# Fitting an antibody to acyl carrier protein

The starting design is an antibody Fv that sits across the acidic helices of an acyl carrier protein from Clostridia. All structures and binding changes here come from computer prediction, not laboratory measurement.

Target sequence: MVLEKVKHILAEQFDVEEDNITAEMSIADDLGADSLDVVDLLMSIEDEFEIEVPDGEVDNIKTVGDLVNYIEEHM

Starting design: VH: QVQLVQSGAEVKKPGASVKVSCKGSGYDIYKYSHHWVRQAPGQRLEWIGEINTYFDKLRYNQKFKGRVTLTVDISASTAYMELSSLRSEDTAVYYCARLTYSTNGMEIWGQGTLVTVSS VL: DVVMTQSPLSLPVTPGEPASISCRSSQSPVHERYSRLFNWYLQKPGQSPQLLIYGISNRASGVPDRFSGSGSGTDFTLKISRVEAEDVGVYYCMQRQPGPDTFGQGTKVEIK

Predicted complex (target, then binder):
């Protein structure tokens, strides 16, 4: 559920096929996100899931799966 | 092509209700946020609310609290805005718009629906 | 609610001249990154609004590079480096924060 919703946002933001996104993928290395891309991604995540991602947590979110786990713990 | 097509103009009496439709095509209406915005003659744009069924998200501008209901009929690919207890100041063009995640902005707009509330 | 205040409200311009529109929010975002939910919309005569600038400074698809946005904190600016006749219309700043989304009063750009 959360993974599929996250893949939906990622697919549109990075112009990638939703089915090609996996939990193991690195947001920076595999999806090619720079620091502004990460900010914009977190804005979409916070807005749609109605959660907050404090700056101190951002460094702990490296993969798609890390993001999914964070969302599941805080939604 | 991604498109929003709204229902036609309405004339209503004070105290009535209006339900404006917004048919989306070229995408899965279920998976996107739809916003409603109105514009009274000579006035600024005014945000009414947002609905995103996929994320179980529903936000209303408190100004319209208790008078507005936003819904989506997935099988009809149509979003609806219902406004009750109409007043003359509700005379406006009502827009639906779809949010795009790559911009976090209202990038796709319907053509607008004029609702006239006459005394 | 966050109040967005635009200046000027009416902006007559000569084609080929620059134009600048200011927008100020009544409060800072709850978190610095939320300033990225600041957008500009253009409503041309007789048309629906269209997204012009998103994320403070990014042009929406199809928007010419003569349009630029900037700003931080509570102060934002839209600039048109060389106004063309097709640029006439009402420009709205807009924020998306917790609470209702809000628009500025609009700035009407006209050819003089």
């Amino acid at each position: 559920m959360v993974l599929e919703k996250v893949k939906h946002i990622l697919a549109e933001q990075f112009d990638v096929e939703e089915d090609n996104i996996t939990a193991e993928m690195s947001i920076a290395d595999d999806l090619g996100a720079d620091s502004l891309d990460v900010v914009d991604l977190l804005m979409s995540i916070e807005d749609e899931f109605e959660i907050e991602v404090p700056d101190g947590e951002v460094d702990n979110i490296k993969t798609v799966g890390d993001l999914v786990n964070y969302i599941e713990e805080h939604m | 092509q991604v498109q929003l097509v709204q229902s036609g103009a309405e004339v209503k009496k004070p105290g009535a209700s209006v339900k404006v439709s917004c048919k989306g095509s070229g995408y899965d209406i279920y998976k996107y946020s739809h916003h409603w915005v109105r514009q009274a003659p000579g006035q600024r744009l005014e945000w009414i609310g947002e609905i995103n069924t996929y994320f179980d998200k529903l936000r209303y501008n408190q100004k319209f609290k208790g008078r507005v209901t936003l819904t989506v009929d997935i099988s009809a690919s149509t979003a609806y805005m219902e406004l009750s207890s109409l007043r003359s100041e509700d005379t406006a063009v009502y827009y639906c718009a779809r949010l795009t995640y790559s911009t976090n902005g209202m990038e796709i707009w319907g053509q607008g629906t004029l609702v006239t509330v006459s005394s | 609610d966050v109040v967005m205040t635009q200046s000027p409200l009416s902006l007559p311009v000569t084609p080929g001249e620059p134009a600048s529109i200011s927008c100020r929010s009544s409060q800072s975002p709850v978190h610095e990154r939320y300033s990225r939910l600041f957008n500009w919309y253009l409503q041309k005569p007789g048309q629906s609004p269209q997204l012009l600038i998103y994320g403070i400074s990014n042009r929406a698809s199809g928007v010419p590079d003569r349009f630029s946005g900037s700003g931080s904190g509570t102060d934002f600016t839209l600039k048109i480096s060389r106004v063309e006749a097709e640029d006439v219309g009402v420009y709205y700043c807009m924020q998306r924060q917790p609470g209702p989304d809000t628009f500025g009063q609009g700035t009407k750009v006209e050819i003089k």

The prefixes H: and L: mark the antibody's heavy and light chains, each numbered sequentially; unprefixed residues belong to the target.

On the heavy side, H:Phe55 and H:Tyr101 rest against Ile9 and Glu48. The light chain's first binding loop, CDR-L1, surrounds Met43 and pairs arginines with Asp40, Glu46 and Asp55. Each variant is made from, and compared with, the best design so far: the incumbent.

## 1. Charge changes in both chains

H:Tyr30 has no steady target contact, L:Tyr34 touches Met43 and hydrogen-bonds to Glu46, and L:Arg96 forms a salt bridge with Asp47. What follows from H:Tyr30Asp, L:Tyr34Arg and L:Arg96Gln?

The result is a large predicted loss, with no reliable placement on the target. Adding an acid and removing a salt bridge may suit this negative surface poorly, but the effects cannot be separated.

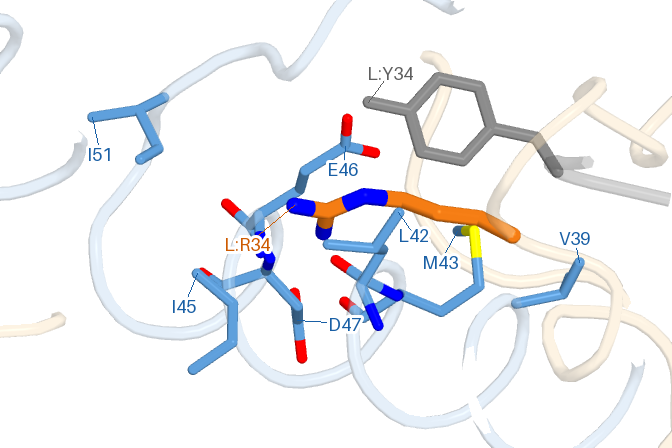
L:Tyr34Arg is overlaid on the earlier pose near Met43 and Glu46, with the old side chain gray, the new orange and target residues blue. Each close-up shows one of several predicted models, with close polar atoms joined by dashes; the text counts only contacts that most of the models share.

## 2. Smaller heavy-chain residues

H:Lys31 and H:Tyr32 lie against His8, while H:Phe55 spans Lys5, Ile9, Glu48 and Phe49. How do H:Lys31Asn, H:Tyr32Thr and H:Phe55Ile fare?

They are predicted to weaken binding sharply. The pose becomes uncertain, plausibly because the smaller side chains cannot cover the same surface.

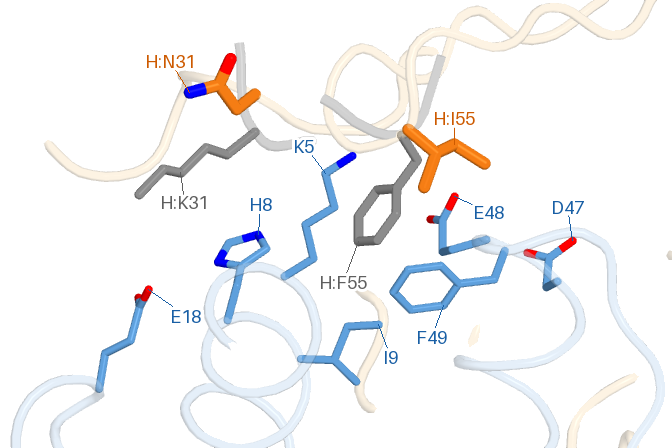
H:Phe55Ile and H:Lys31Asn are overlaid on the earlier pose near His8, Ile9 and Phe49.

## 3. Beside Met43 and Asp47

L:Leu37 touches Met43, and L:Arg96 pairs with Asp47. What do L:Leu37Ile and L:Arg96Asn do?

The variant comes out behind in the prediction. Isoleucine still meets Met43, but asparagine makes no steady contact, and three polar links elsewhere disappear. Weaker pairing with the target's acids is a likely cause.

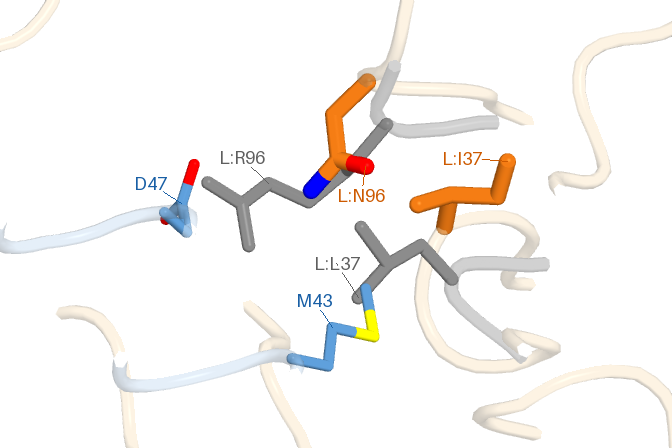
L:Leu37Ile and L:Arg96Asn appear with Met43 and Asp47.

## 4. One mutation in CDR-L1

What happens with L:Tyr34Arg alone, replacing the tyrosine that meets Met43 and Glu46?

Predicted binding is about unchanged, and the incumbent stays. Arginine keeps the Met43 contact and forms a salt bridge with Glu46, while L:His31 loses its hydrogen bond to Asp55, perhaps an even trade. This mutation alone does not explain variant 1.

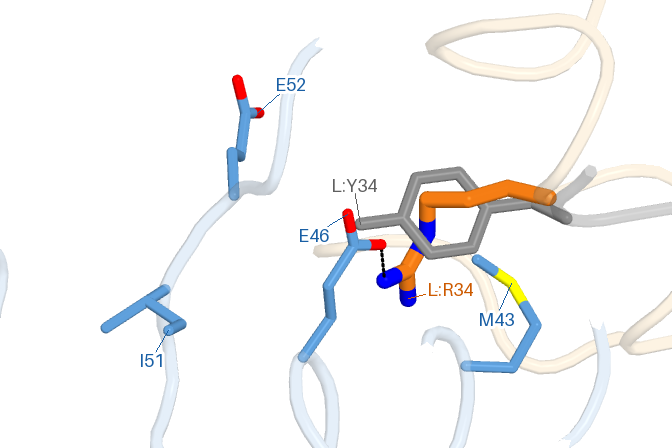
L:Tyr34Arg is shown beside Met43 and Glu46.

## 5. Three mutations in CDR-L1

L:Arg33 pairs with Glu46 and Asp55, L:Tyr34 meets Met43 and Glu46, and L:Arg36 pairs with Asp40. What about L:Arg33Lys, L:Tyr34Pro and L:Arg36Lys?

This combination is predicted to impair binding. Neither lysine keeps a salt bridge, and proline makes no steady contact. Arginine's reach and broad hydrogen-bonding group may matter here, or proline may distort the loop.

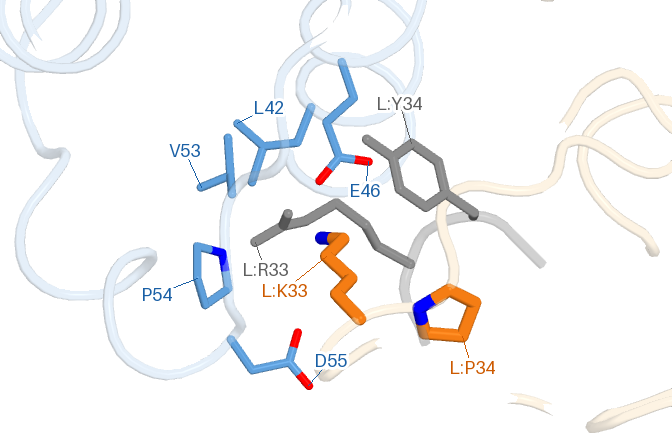
L:Arg33Lys and L:Tyr34Pro appear near Glu46 and Asp55, with the old binder overlaid on the new pose.

## 6. Two light-chain loops

L:Tyr34 touches Met43 and Glu46, whereas L:Pro98 in CDR-L3 has no steady contact. How does L:Tyr34Arg fare alongside L:Pro98Gln?

The pair is predicted to strengthen binding, giving a new incumbent. L:Arg34 now pairs with Asp47, which no longer sits close to the like-charged H:Glu50. Glutamine makes no steady contact. Since the arginine alone changes little, replacing proline may help indirectly, by letting the loops settle differently.

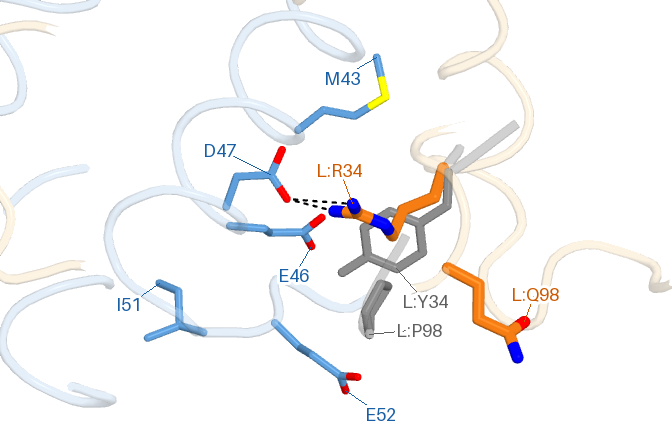
L:Tyr34Arg and L:Pro98Gln are shown with Met43, Glu46 and Asp47.

## 7. CDR-H1 and CDR-H3

H:Arg98 forms a salt bridge with Glu12; H:Ile29 and H:Met106 lack steady target contacts. What comes of H:Ile29Phe, H:Arg98Lys and H:Met106Phe?

There is a predicted gain, and all three carry forward. Lysine keeps the bridge, and neither phenylalanine engages the target. The rings might support the loops from within, but the contacts do not explain the gain.

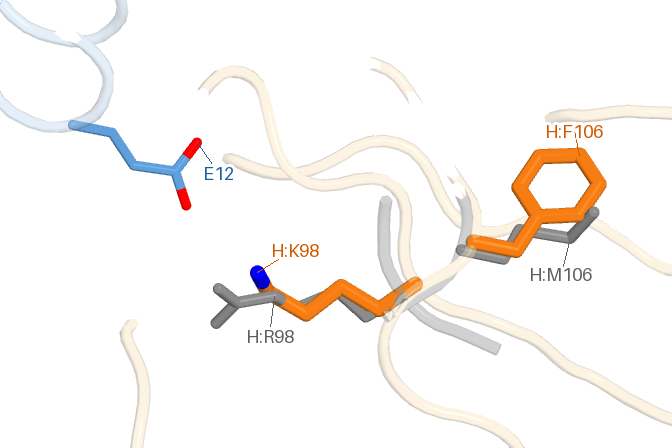
H:Arg98Lys and H:Met106Phe appear with Glu12.

## 8. A position in CDR-L2

L:Ala60 makes no steady target contact. Does L:Ala60Leu matter?

The prediction stays about level, so alanine remains. Leucine also makes no contact, apparently lying too far away to contribute.

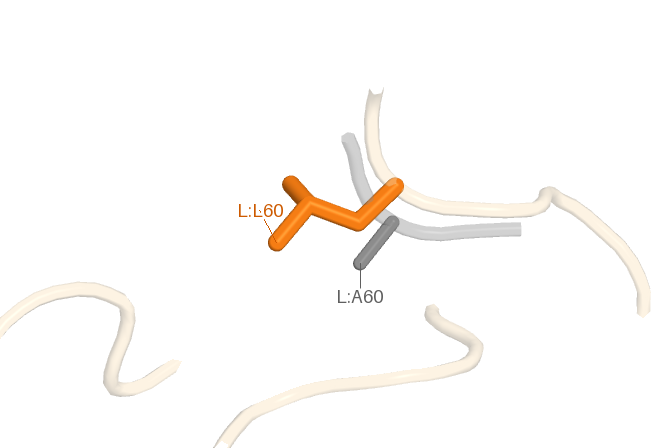
L:Ala60Leu is shown with no target residue close enough to draw.

## 9. A serine in CDR-H3

H:Ser102 only grazes Glu12. What does removing its side chain with H:Ser102Gly do?

The variant comes out ahead in the prediction and becomes the incumbent. Glycine merely brushes Gln13 and Asp40, but nearby H:Thr100 now rests against Glu12. Glycine's small size and flexible backbone probably let the loop fit more closely.

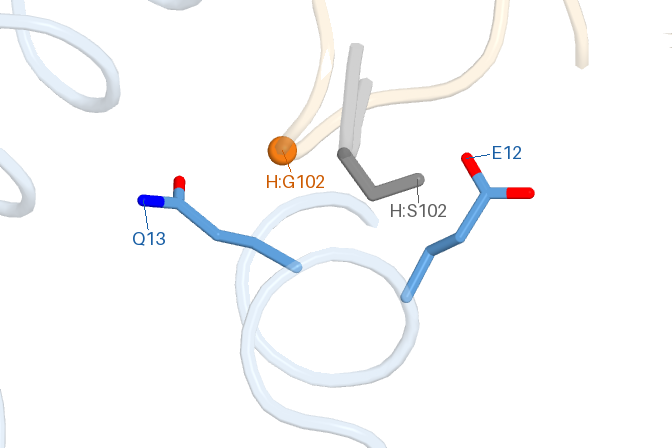
H:Ser102Gly is shown near Glu12 and Gln13.

## 10. Two hydrophobic replacements

H:Tyr54 lies against Lys5 and His8, while H:Gly102 skims Gln13 and Asp40. How do H:Tyr54Phe and H:Gly102Leu fare?

This variant is expected to be a much weaker binder. Phenylalanine preserves the tyrosine's contacts, but H:Lys98 and H:Thr100 lose Glu12, and H:Asn104 loses Ser44. That pattern suggests leucine disturbs CDR-H3, though it is not tested alone.

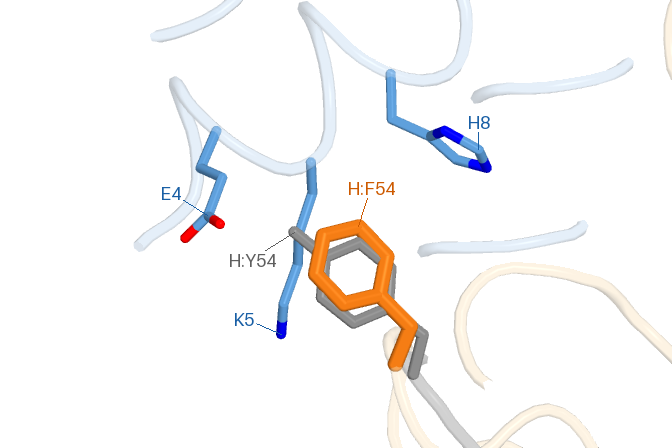
H:Tyr54Phe appears beside Glu4, Lys5 and His8.

## 11. Mutations in three loops

H:Gly102 scarcely meets the target, and L:Phe38 and L:Gln98 have no steady contacts. What follows from H:Gly102Ser, L:Phe38Leu and L:Gln98Gly?

The predicted loss is large. The new residues make little or no contact, while H:Thr100 loses Glu12 and L:Arg34 loses Met43 and Asp47, which pairs with L:Arg96 instead. Altered loop shapes in both chains may be responsible.

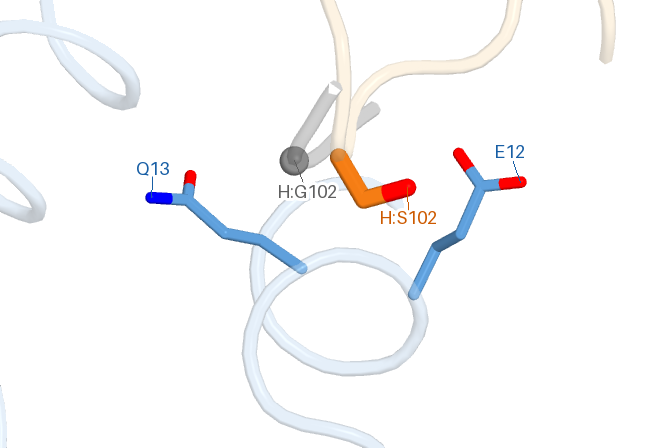
H:Gly102Ser is shown near Glu12 and Gln13.

## 12. The partner of Glu12

H:Lys98 pairs with Glu12. What happens on reversing that earlier mutation with H:Lys98Arg?

Predicted binding hardly moves, and lysine stays. Arginine makes the same bridge, suggesting that the gain in variant 7 owes more to one or both phenylalanines.

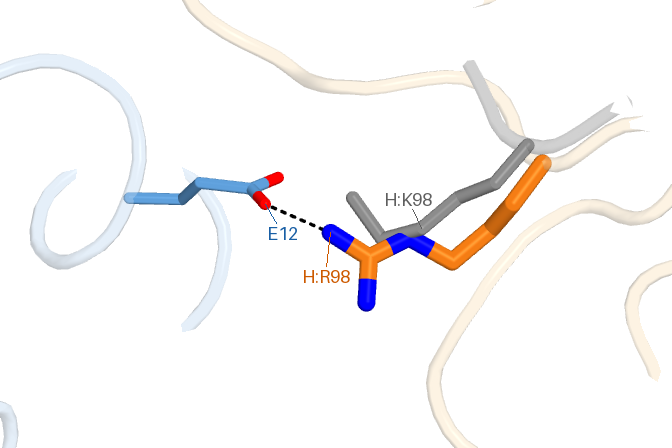
H:Lys98Arg appears beside Glu12.

## 13. An added methyl group

H:Gly105 in CDR-H3 has no steady target contact. What does H:Gly105Ala do?

The prediction is essentially a tie, leaving the incumbent in place. Alanine adds no contact, and the loop seems to have room for it.

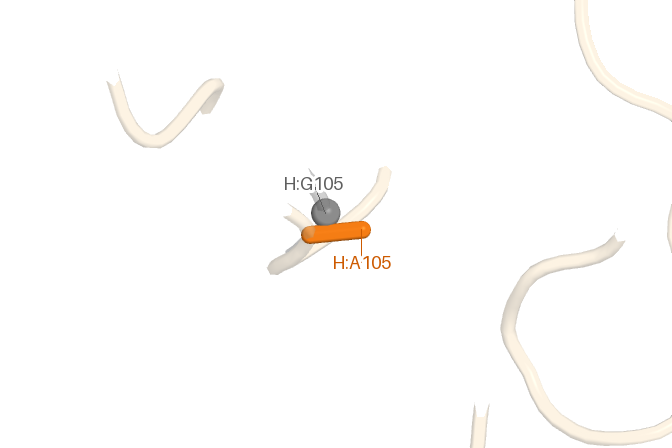
H:Gly105Ala is shown with no target residue in drawing range.

## 14. A ring in CDR-H3

H:Leu99 lightly touches Glu12 and Glu48. How does H:Leu99Tyr fare?

It is predicted to weaken binding. Tyrosine finds no steady contact, H:Phe55 loses His8, and L:Arg34 loses its bridge to Glu46. The larger ring may shift how the antibody sits.

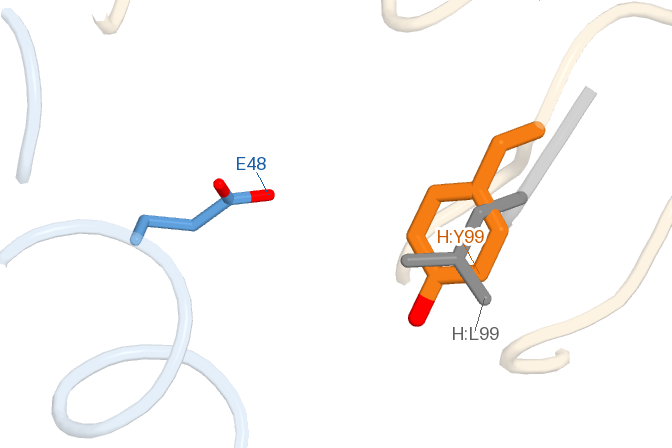
H:Leu99Tyr is shown with Glu48.

## 15. Both sides of the interface

H:Gly102 brushes Gln13 and Asp40, while L:Arg34 lies against Met43 and pairs with Glu46 and Asp47. What about H:Gly102Thr with L:Arg34Lys?

The variant falls behind in the prediction. Threonine contacts Glu12, but H:Lys98 and H:Thr100 lose it, and L:Lys34 keeps neither salt bridge. Either mutation could account for the loss.

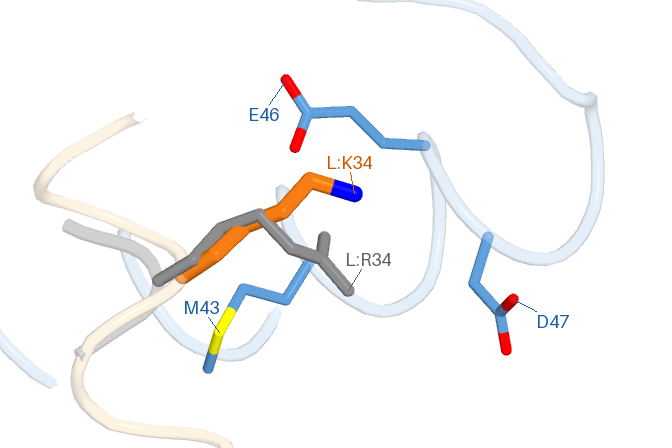
L:Arg34Lys appears with Met43, Glu46 and Asp47.

## 16. Three arginines

H:Tyr54 meets Lys5 and His8, H:Thr100 touches Glu12, and H:Tyr101 contacts Ile9 and hydrogen-bonds to Glu12 and Glu48. How does this acidic target receive H:Tyr54Arg, H:Thr100Arg and H:Tyr101Arg?

The mutations are predicted to impair binding severely, and no dependable pose emerges. Extra positive charge apparently cannot replace the fitted rings, and Lys5 may repel H:Arg54.

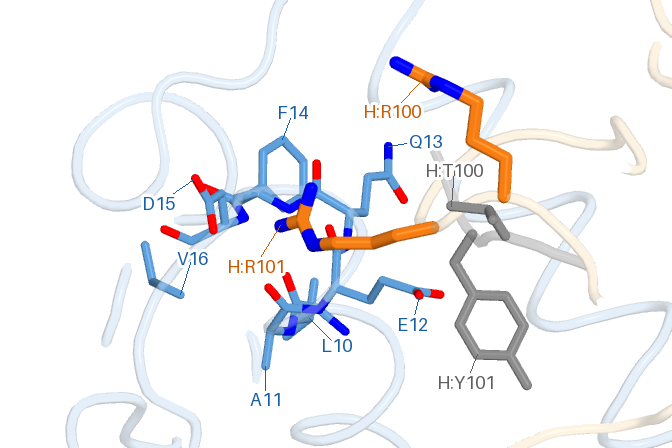
H:Tyr101Arg and H:Thr100Arg are overlaid on the earlier pose near Glu12, Gln13 and Asp15.

## The resulting design

Variant 9 is the overall best, with a confidently modelled interface and far stronger predicted binding than the start. It carries H:Ile29Phe, H:Arg98Lys, H:Ser102Gly, H:Met106Phe, L:Tyr34Arg and L:Pro98Gln.

Final design: VH: QVQLVQSGAEVKKPGASVKVSCKGSGYDFYKYSHHWVRQAPGQRLEWIGEINTYFDKLRYNQKFKGRVTLTVDISASTAYMELSSLRSEDTAVYYCAKLTYGTNGFEIWGQGTLVTVSS VL: DVVMTQSPLSLPVTPGEPASISCRSSQSPVHERRSRLFNWYLQKPGQSPQLLIYGISNRASGVPDRFSGSGSGTDFTLKISRVEAEDVGVYYCMQRQQGPDTFGQGTKVEIK

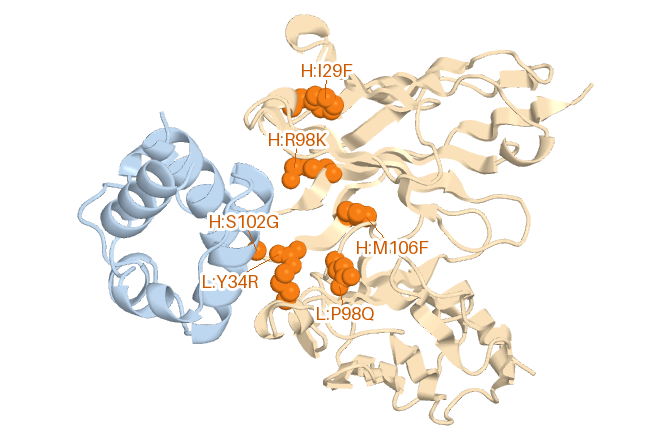
The final complex shows the target in pale blue, the binder in pale orange and side chains changed from the start as orange spheres.

## What this target wants

The predictions favor aromatic side chains at H:54, H:55 and H:101, covering the patch formed by Lys5, His8, Ile9, Glu48 and Phe49. Around Met43, they favor arginines at L:33, L:34 and L:36, which combine hydrophobic contact with salt bridges to Asp40, Glu46, Asp47 and Asp55.

At Glu12, either lysine or arginine serves at H:98, while glycine at H:102 appears to let H:Thr100 settle in. Phenylalanines at H:29 and H:106 and glutamine at L:98 accompany predicted gains without steady target contact, although none is tested alone.

The predictions argue against tyrosine at H:99 and against the side chains tried at H:102. Combined mutations also caution against swapping the CDR-L1 arginines for lysines or trading the contacting rings for smaller or charged residues. Even on this acidic target, positive charge seems useful only where it reaches a partner and preserves the packing around it.